The target is a rhodanese-like domain-containing protein from Ruminococcus.

Target sequence: MSELEMISAKMLDAYRKRNDTLLIDLRSAEEYFRYHIPGARHIDYEDTEALFGLPKNKEIILYCERGASSMARAKEMAKSGYNVKSMIGGIHAYRADASH

Starting binder sequence: SSEEEYEEMLEYAVDGYYEFLVENDDPGYKVLKEFSIKELEKFKEIIEDMYEFFKDRNEEIAEKAKKIIEKIEKVIEEKQN

Predicted structure:
């Protein structure tokens, strides 16, 4: 069930449009306000208090610049009982996808 | 969009994973150790697909993907012992 904590950029639009899903941008506030994936909330990667304050009854999708840091944080949160995934390739993958 | 945009997407992903998991050995190793063998095998399959894409298109990126795979395999082996 939680064997793989990753999704592709192509899958993201289906996930982020669901009412039970939170999309979280882990990049800096400056990067987020310059551009972010529609519907994303900003929580800085280092703000673990805010991340671990998120609801456990929602699916949480984390993304970062290129995918690796969100993968690490997603695994950490999953160990604490969160329903969480990271997006492969981060926002660069999202922007490079022709459908976006 | 174009095949060039797809290639760029994969390149950024490989570079990001390489930088985090290989170049920053201590944090990268600790991150991989948190995954089960089954999760690591799935992640390896993802990176192997990227390696196969680049081995005939961009040798530098293919080598980065290969080093990520080697890192994952080392962690799997250590977890099996």
């Amino acid at each position: 069930m939680s064997e793989l904590e990753m999704i592709s950029a192509k899958m993201l639009d289906a996930y982020r449009k669901r009412n039970d899903t939170l999309l979280i941008d882990l990049r800096s506030a400056e990067e987020y306000f310059r551009y972010h994936i529609p519907g994303a909330r900003h929580i800085d990667y280092e703000d673990t208090e805010a991340l671990f304050g998120l609801p456990k009854n929602k699916e949480i999708i984390l993304y970062c610049e290129r995918g690796a840091s969100s993968m690490a944080r997603a695994k950490e949160m999953a160990k604490s009982g969160y329903n969480v995934k990271s997006m492969i390739g981060g926002i660069h993958a999202y922007r490079a996808d022709a459908s976006h | 969009s174009s095949e060039e945009e797809y290639e760029e997407m994969l390149e950024y992903a490989v570079d990001g994973y390489y930088e985090f998991l290989v170049e920053n050995d201590d944090p990268g190793y600790k991150v991989l150790k948190e995954f089960s063998i089954k999760e690591l095998e799935k992640f390896k399959e993802i990176i192997e697909d990227m390696y196969e894409f680049f081995k005939d298109r961009n040798e530098e990126i293919a080598e980065k993907a290969k080093k990520i795979i080697e890192k994952i395999e080392k962690v799997i082996e250590e977890k099996q012992n």

Every structure and every change in binding described here comes from prediction, not measurement.

The first candidate makes four edits to the binder: Glu19Asp, Phe20Ile, Glu39Gln and Ile46Leu. One would expect it to bind more weakly than the reference, meaning the best design so far, which here is the starting binder. Neither can be placed reliably on the target, so no contacts explain the difference. The edits are dropped.

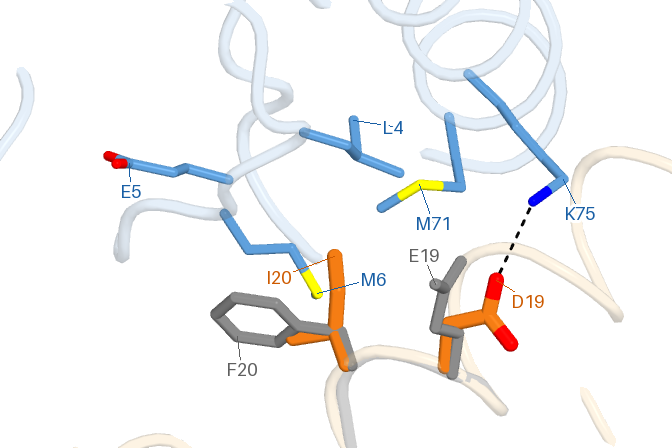
Phe20Ile and Glu19Asp near target Leu4, Met6, Met71 and Lys75, with the old binder overlaid on the new pose; in close-ups, old side chains are gray, new ones orange and target residues blue. The close-ups each come from a single predicted structure, whose polar contacts are dashed; the text goes by what most predictions agree on, which may be fewer bonds.

With Lys38Asn installed in helix 3, the binder is predicted to be superior to the reference. A credible pose appears where there was none, and in it the short, neutral amide of Asn38 hydrogen-bonds to target Glu3. Without an earlier pose to compare, it is unclear whether that bond drives the gain. This candidate becomes the reference.

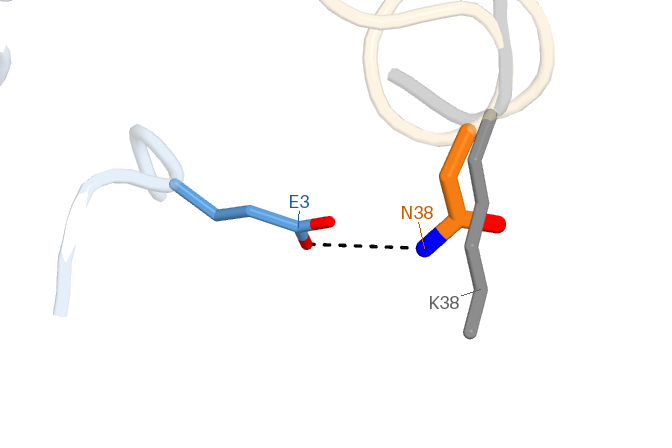
Lys38Asn beside target Glu3.

The next candidate pairs Phe20Tyr with Ser36Asp. In silico, its affinity declines sharply and its pose becomes uncertain. In the reference, binder Phe20 rests on target Ala68 and Ala72, while Ser36, in a loop, just grazes target Glu3. An aspartate there could repel the glutamate, though the two effects cannot be separated. Neither edit is kept.

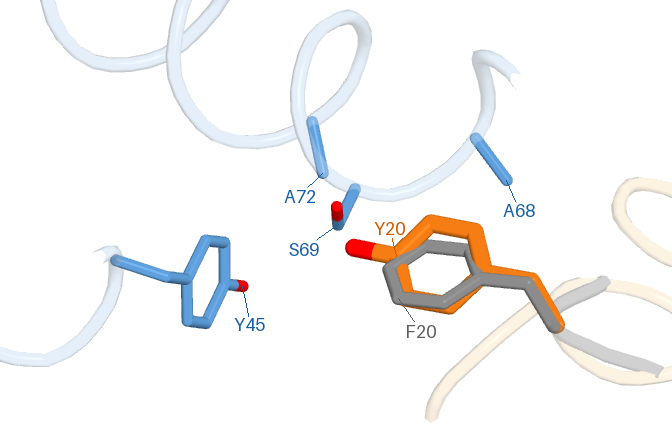
Phe20Tyr overlaid on the earlier pose, with target Tyr45, Ala68, Ser69 and Ala72.

In the Glu34Asp candidate, the modelled bond with the target is stronger than in the reference. Binder Glu34, in helix 2, lies against target Lys79 and forms a salt bridge with it. Aspartate keeps both interactions and also meets target Lys75, while binder Ser36 gains a hydrogen bond to target Glu3. The shorter acid may let this stretch sit closer to the two lysines. The edit is carried forward.

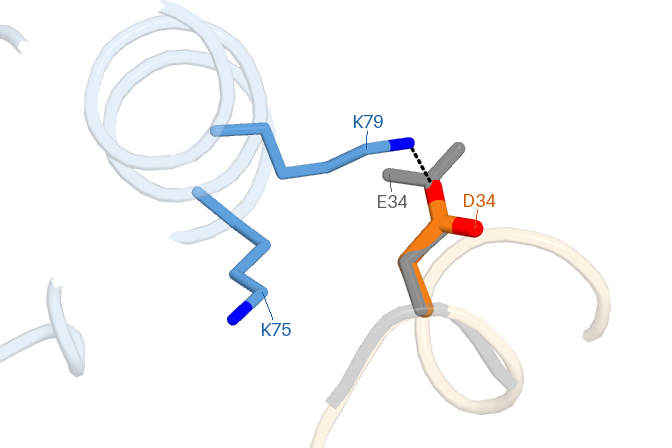
Glu34Asp with target Lys75 and Lys79.

One would expect the candidate with Met9Gln and Pro27Arg to bind more tightly than the reference. Binder Met9 covers target His92, Ala93 and Ala96, whereas Gln9 touches only Ala96, and position 27 makes no lasting contact in either form. Binder Tyr17 gains a hydrogen bond to the backbone of target Gly89 but leaves Met71, and binder Asp34 loses touch with target Lys75. These contacts do not readily explain the gain. Both edits join the reference.

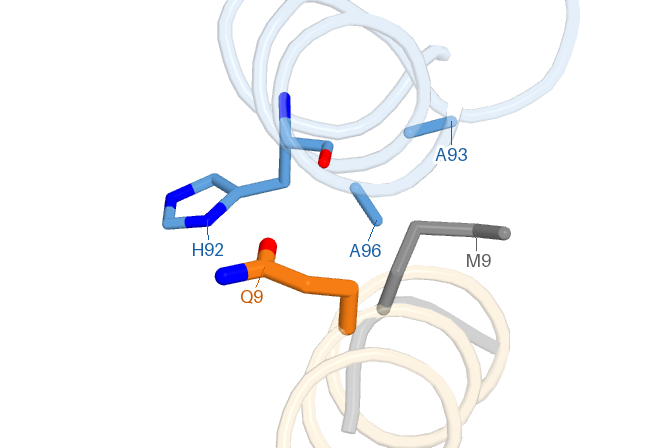
Met9Gln with target His92, Ala93 and Ala96.

With Glu5Ser, Glu19Asp, Phe20Tyr and Glu45Lys installed, the binder is predicted to improve on the reference. Binder Glu5 has no stable contact, but the small Ser5 nestles against target Ala98 and hydrogen-bonds to the backbone of Ala96 and Ala98. Tyr20 keeps the ring's packing on target Ala68, Ser69 and Ala72 and adds a hydrogen bond to target Tyr45. Asp19 preserves a salt bridge with target Arg66, and binder position 45 stays off the interface.

Nearby, binder Glu8, Gln9 and Tyr17 pick up target Ala96, Asp97 and Met6, respectively. Tyr17 gives up target Gly67 and Gly89, and Asp34 no longer packs against target Lys79, though their salt bridge remains. No single edit can take the credit, but Tyr20 is tolerated here, which casts suspicion on Ser36Asp in the earlier pair. All four are kept.

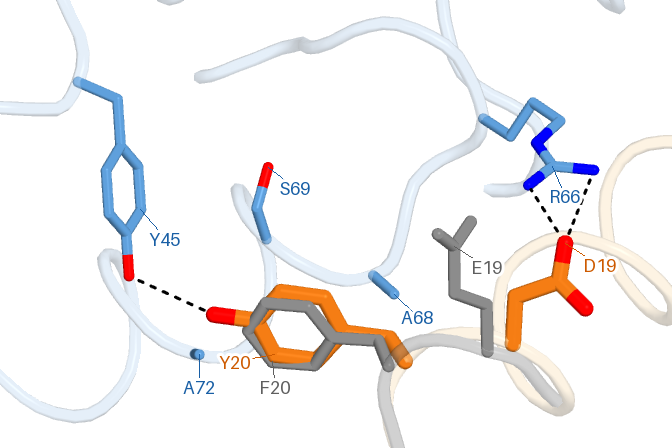
Phe20Tyr and Glu19Asp with target Tyr45, Arg66, Ala68, Ser69 and Ala72.

Phe35Leu and Phe43Ile come next. In silico, affinity falls far below the reference, and no dependable pose remains. Binder Phe35 lies on target Leu4 and Lys75, and Phe43 on target Leu4, Met6 and Met71. Both replacements are hydrophobic but smaller, so they probably cover this largely nonpolar patch less well than the flat rings do. The reference stands.

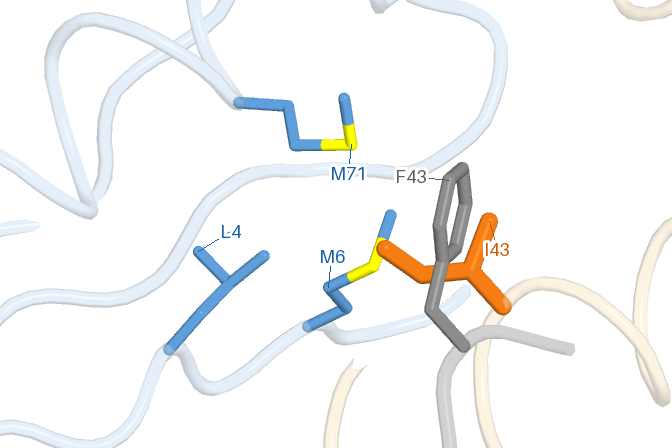
Phe43Ile with target Leu4, Met6 and Met71.

In the candidate with Glu8Asp, Tyr12Arg, Asp34Ile and Glu39Leu, the predicted bond with the target is much weaker than in the reference. Binder Glu8 and Tyr12 normally lean on target Ala96 and His92, and Asp34 pairs with target Lys79. Binder Glu39 packs on target Glu3 and Leu4, hydrogen-bonds to the Leu4 backbone and forms a salt bridge with Lys75. The candidate has no clear pose, plausibly because two acids that pair with lysines become hydrocarbons, though any of the four edits could contribute. All are discarded.

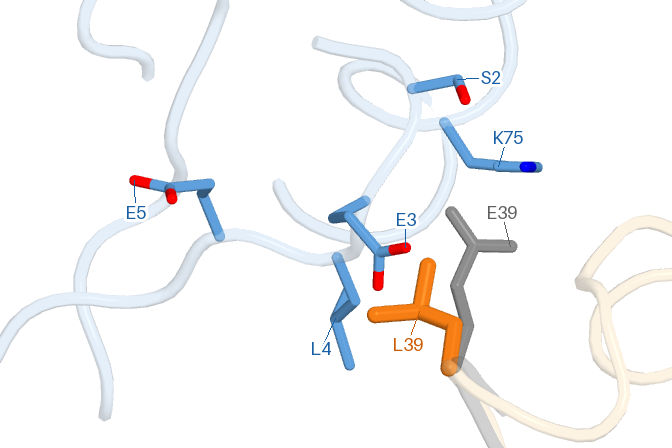
Glu39Leu overlaid on the earlier pose, with target Glu3, Leu4 and Lys75.

One would expect the Ser36Thr candidate to bind about as tightly as the reference. Binder Ser36 by now has no steady partner, and threonine only brushes target Lys75. Binder Phe35 gains target Met71 while Glu39 loses its packing on target Leu4. This peripheral loop position seems to accept either small, neutral side chain. Serine stays.

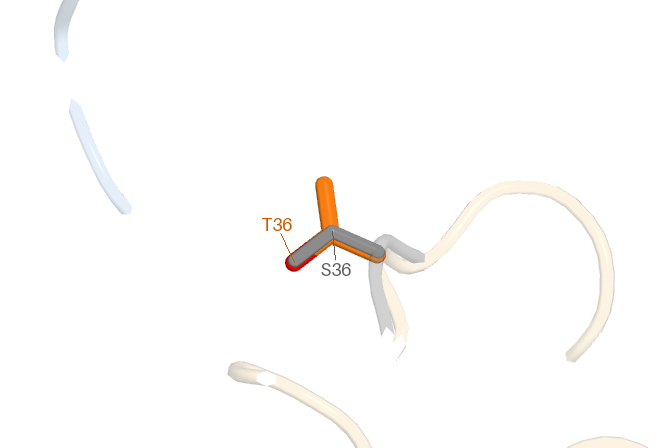
Ser36Thr, with no target residue near enough to draw.

With Tyr17His installed, the binder is predicted to be far inferior to the reference. Binder Tyr17 spans target Met6, Ala68 and Met71. Histidine keeps Ala68 but leaves both methionines, instead touching target Gly67 and Ile88 and hydrogen-bonding to the backbone of Arg66 and Gly89. The pose shifts: binder Tyr6, Gln9 and Phe35 find new contacts, but Ser5 loses both hydrogen bonds and Glu8 leaves target Ala96. The new polar bonds apparently cannot replace a large ring against the methionines, and Tyr17 is retained.

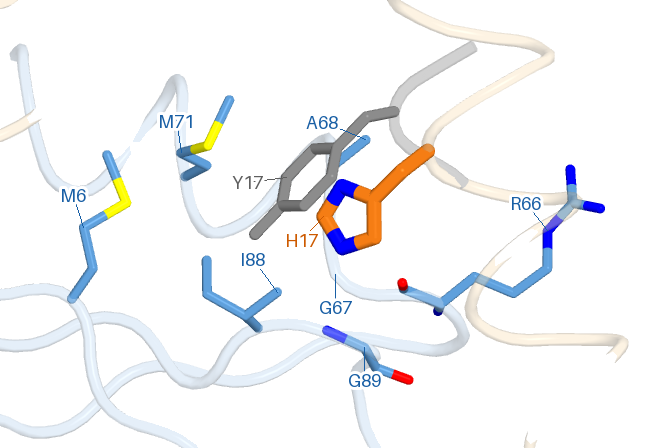
Tyr17His with target Met6, Arg66, Ala68, Met71 and Gly89.

Another candidate combines Gln9Tyr, Tyr20Leu, Asp34Tyr and Phe43Asn. In silico, its affinity drops steeply, and it cannot be docked with confidence. In the reference, binder Gln9 lies on target Ala93 and hydrogen-bonds to Asp97. The edits replace that amide, remove the hydroxyl that reaches target Tyr45 and the charge that pairs with target Lys79, and put a polar group at the Leu4, Met6 and Met71 patch. Blame cannot be divided among them, and none is kept.

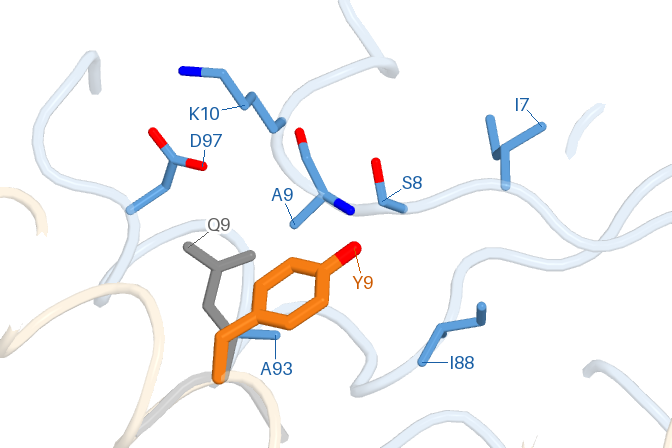
Gln9Tyr overlaid on the earlier pose, with target Ala9, Ile88, Ala93 and Asp97.

In the Tyr20Thr candidate, the computed bond with the target is far weaker than in the reference. Threonine touches only target Ala68, giving up Ser69, Ala72 and the hydrogen bond to Tyr45. It has a hydroxyl but seems too short to deliver it or to cover these small residues, and its branched side chain is less suited to a helix. The edit is dropped.

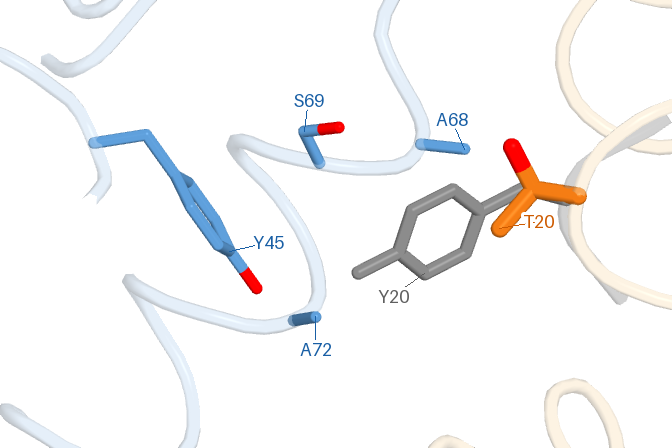
Tyr20Thr with target Tyr45, Ala68, Ser69 and Ala72.

One would expect the Glu39Lys candidate to bind much more weakly than the reference. No reliable pose survives this single edit. Lysine cannot accept a hydrogen bond from the backbone of target Leu4, and it puts a positive charge where glutamate pairs with target Lys75. The site appears to need an acid, despite target Glu3 nearby. Glu39 stays.

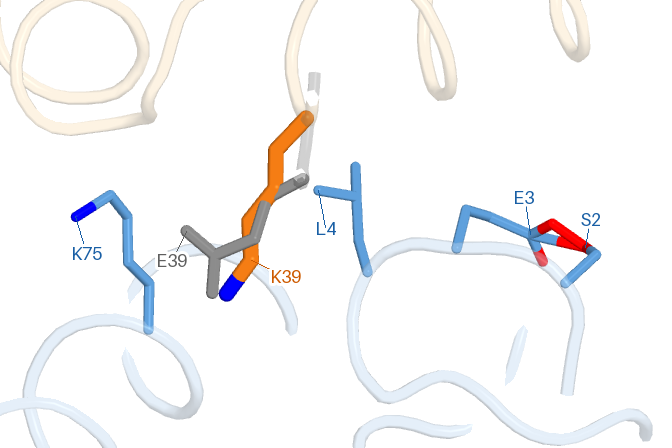
Glu39Lys with target Ser2, Glu3, Leu4 and Lys75.

With Glu39Leu and Phe43Ile installed, the binder is predicted to be much poorer than the reference, and its placement is again uncertain. Leucine can make neither of the polar bonds of Glu39, and isoleucine offers less surface than Phe43 to target Leu4, Met6 and Met71. This fits earlier losses involving these edits, although neither has been tried alone. The reference is unchanged.

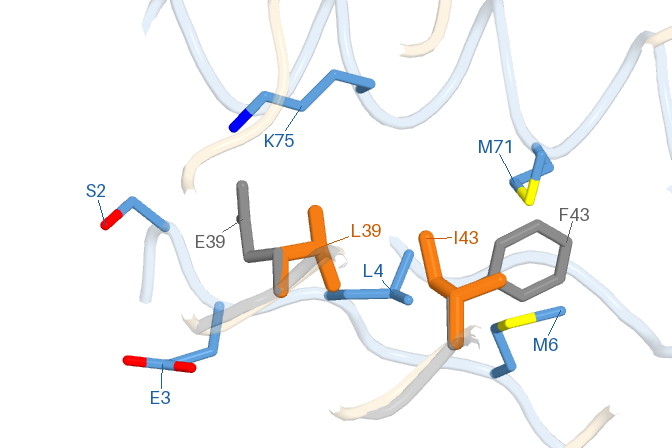
Glu39Leu and Phe43Ile overlaid on the earlier pose, with target Glu3, Leu4, Met6, Met71 and Lys75.

In silico, the Ser5Thr candidate's affinity declines greatly relative to the reference. Serine's hydrogen bonds to the backbone of target Ala96 and Ala98 disappear, and threonine only skims Ala96 and Asp97. Binder Glu8 also loses target Ala96, while Tyr17 gains target Gly67. The extra methyl group probably keeps the hydroxyl from approaching the backbone. Serine is kept.

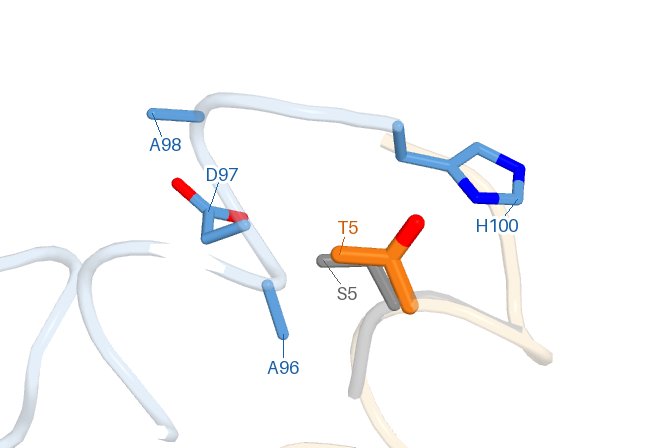
Ser5Thr with target Ala96, Asp97 and Ala98.

In the Tyr20Met candidate, the predicted bond with the target is weaker than in the reference. Methionine holds target Ala68 and Ser69 but loses Ala72 and the hydrogen bond to Tyr45. Binder Phe35 gains target Met71, while Glu39 loses its packing on target Leu4 and sits close to the like charge of Glu3. The loss is milder than with threonine, suggesting that a long side chain recovers part of the ring's coverage. Tyr20 stays.

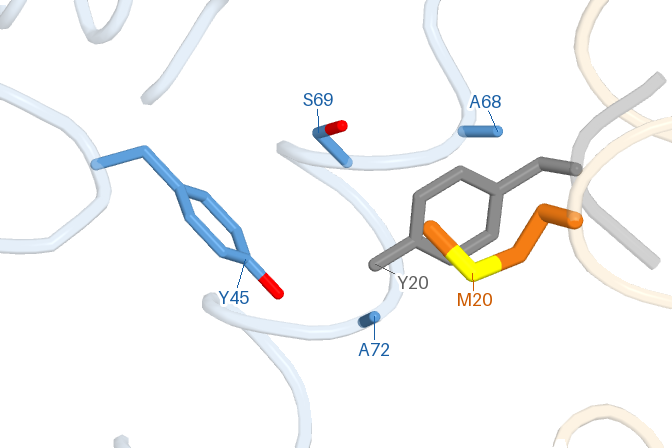
Tyr20Met with target Tyr45, Ala68, Ser69 and Ala72.

One would expect the candidate with Tyr12Ile and Phe54Leu to bind more tightly than the reference. Binder Tyr12 contacts only target His92, whereas Ile12 fits against Arg66, Gly89 and His92, and binder Phe35 gains target Met71. Position 54 has no lasting contact either way. The compact isoleucine is the likelier cause, though an indirect effect of Leu54 cannot be excluded. Both edits are carried forward.

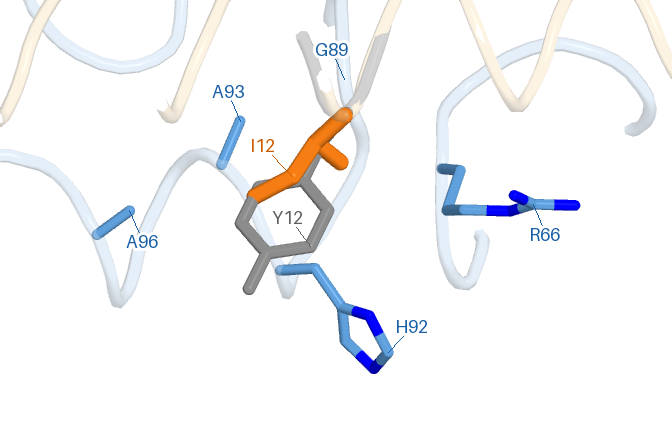
Tyr12Ile with target Arg66, Gly89 and His92.

That candidate is the best overall, with a confidently modelled interface and predicted binding far better than the starting binder's. It carries Glu5Ser, Met9Gln, Tyr12Ile, Glu19Asp, Phe20Tyr, Pro27Arg, Glu34Asp, Lys38Asn, Glu45Lys and Phe54Leu.

Final binder sequence: SSEESYEEQLEIAVDGYYDYLVENDDRGYKVLKDFSINELEKFKKIIEDMYEFLKDRNEEIAEKAKKIIEKIEKVIEEKQN

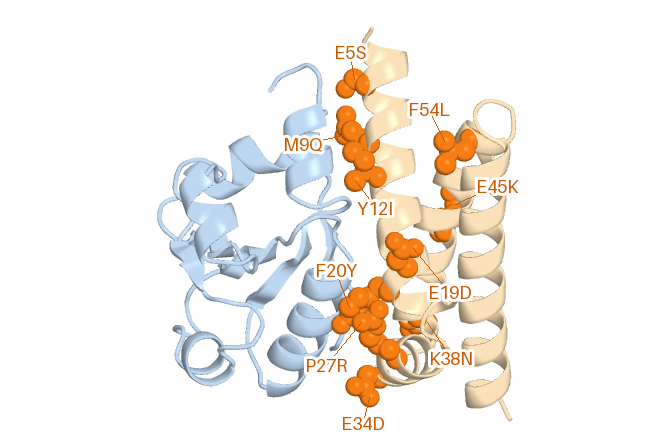
The final complex, with the target pale blue, the binder pale orange and side chains that differ from the start as orange spheres.

Against this target, the predictions favor large aromatic side chains over the patch formed by Leu4, Met6 and Met71, supplied by binder Tyr17, Phe35 and Phe43, with Leu21 and Val31 adding cover at target Met71 and Ala72. Binder position 20 does best as a tyrosine that lies on target Ala68 and Ser69 and reaches Tyr45. Along helix 1, the favored design has a serine at 5 for the backbone of target Ala96 and Ala98, a glutamine at 9 for target Asp97 and a compact hydrophobic residue at 12 beside target His92. Binder acids at 19, 34 and 39 meet target Arg66, Lys79 and Lys75, respectively, and binder Lys42 pairs with target Glu3.

The predictions argue against shrinking the aromatics at 17, 20, 35 and 43, branching the side chain at 5 and reversing the charge at 39. Removing the acids at 34 and 39 or adding one at 36 also looks unfavorable, though that evidence, like the evidence for the two phenylalanines, comes only from combined edits.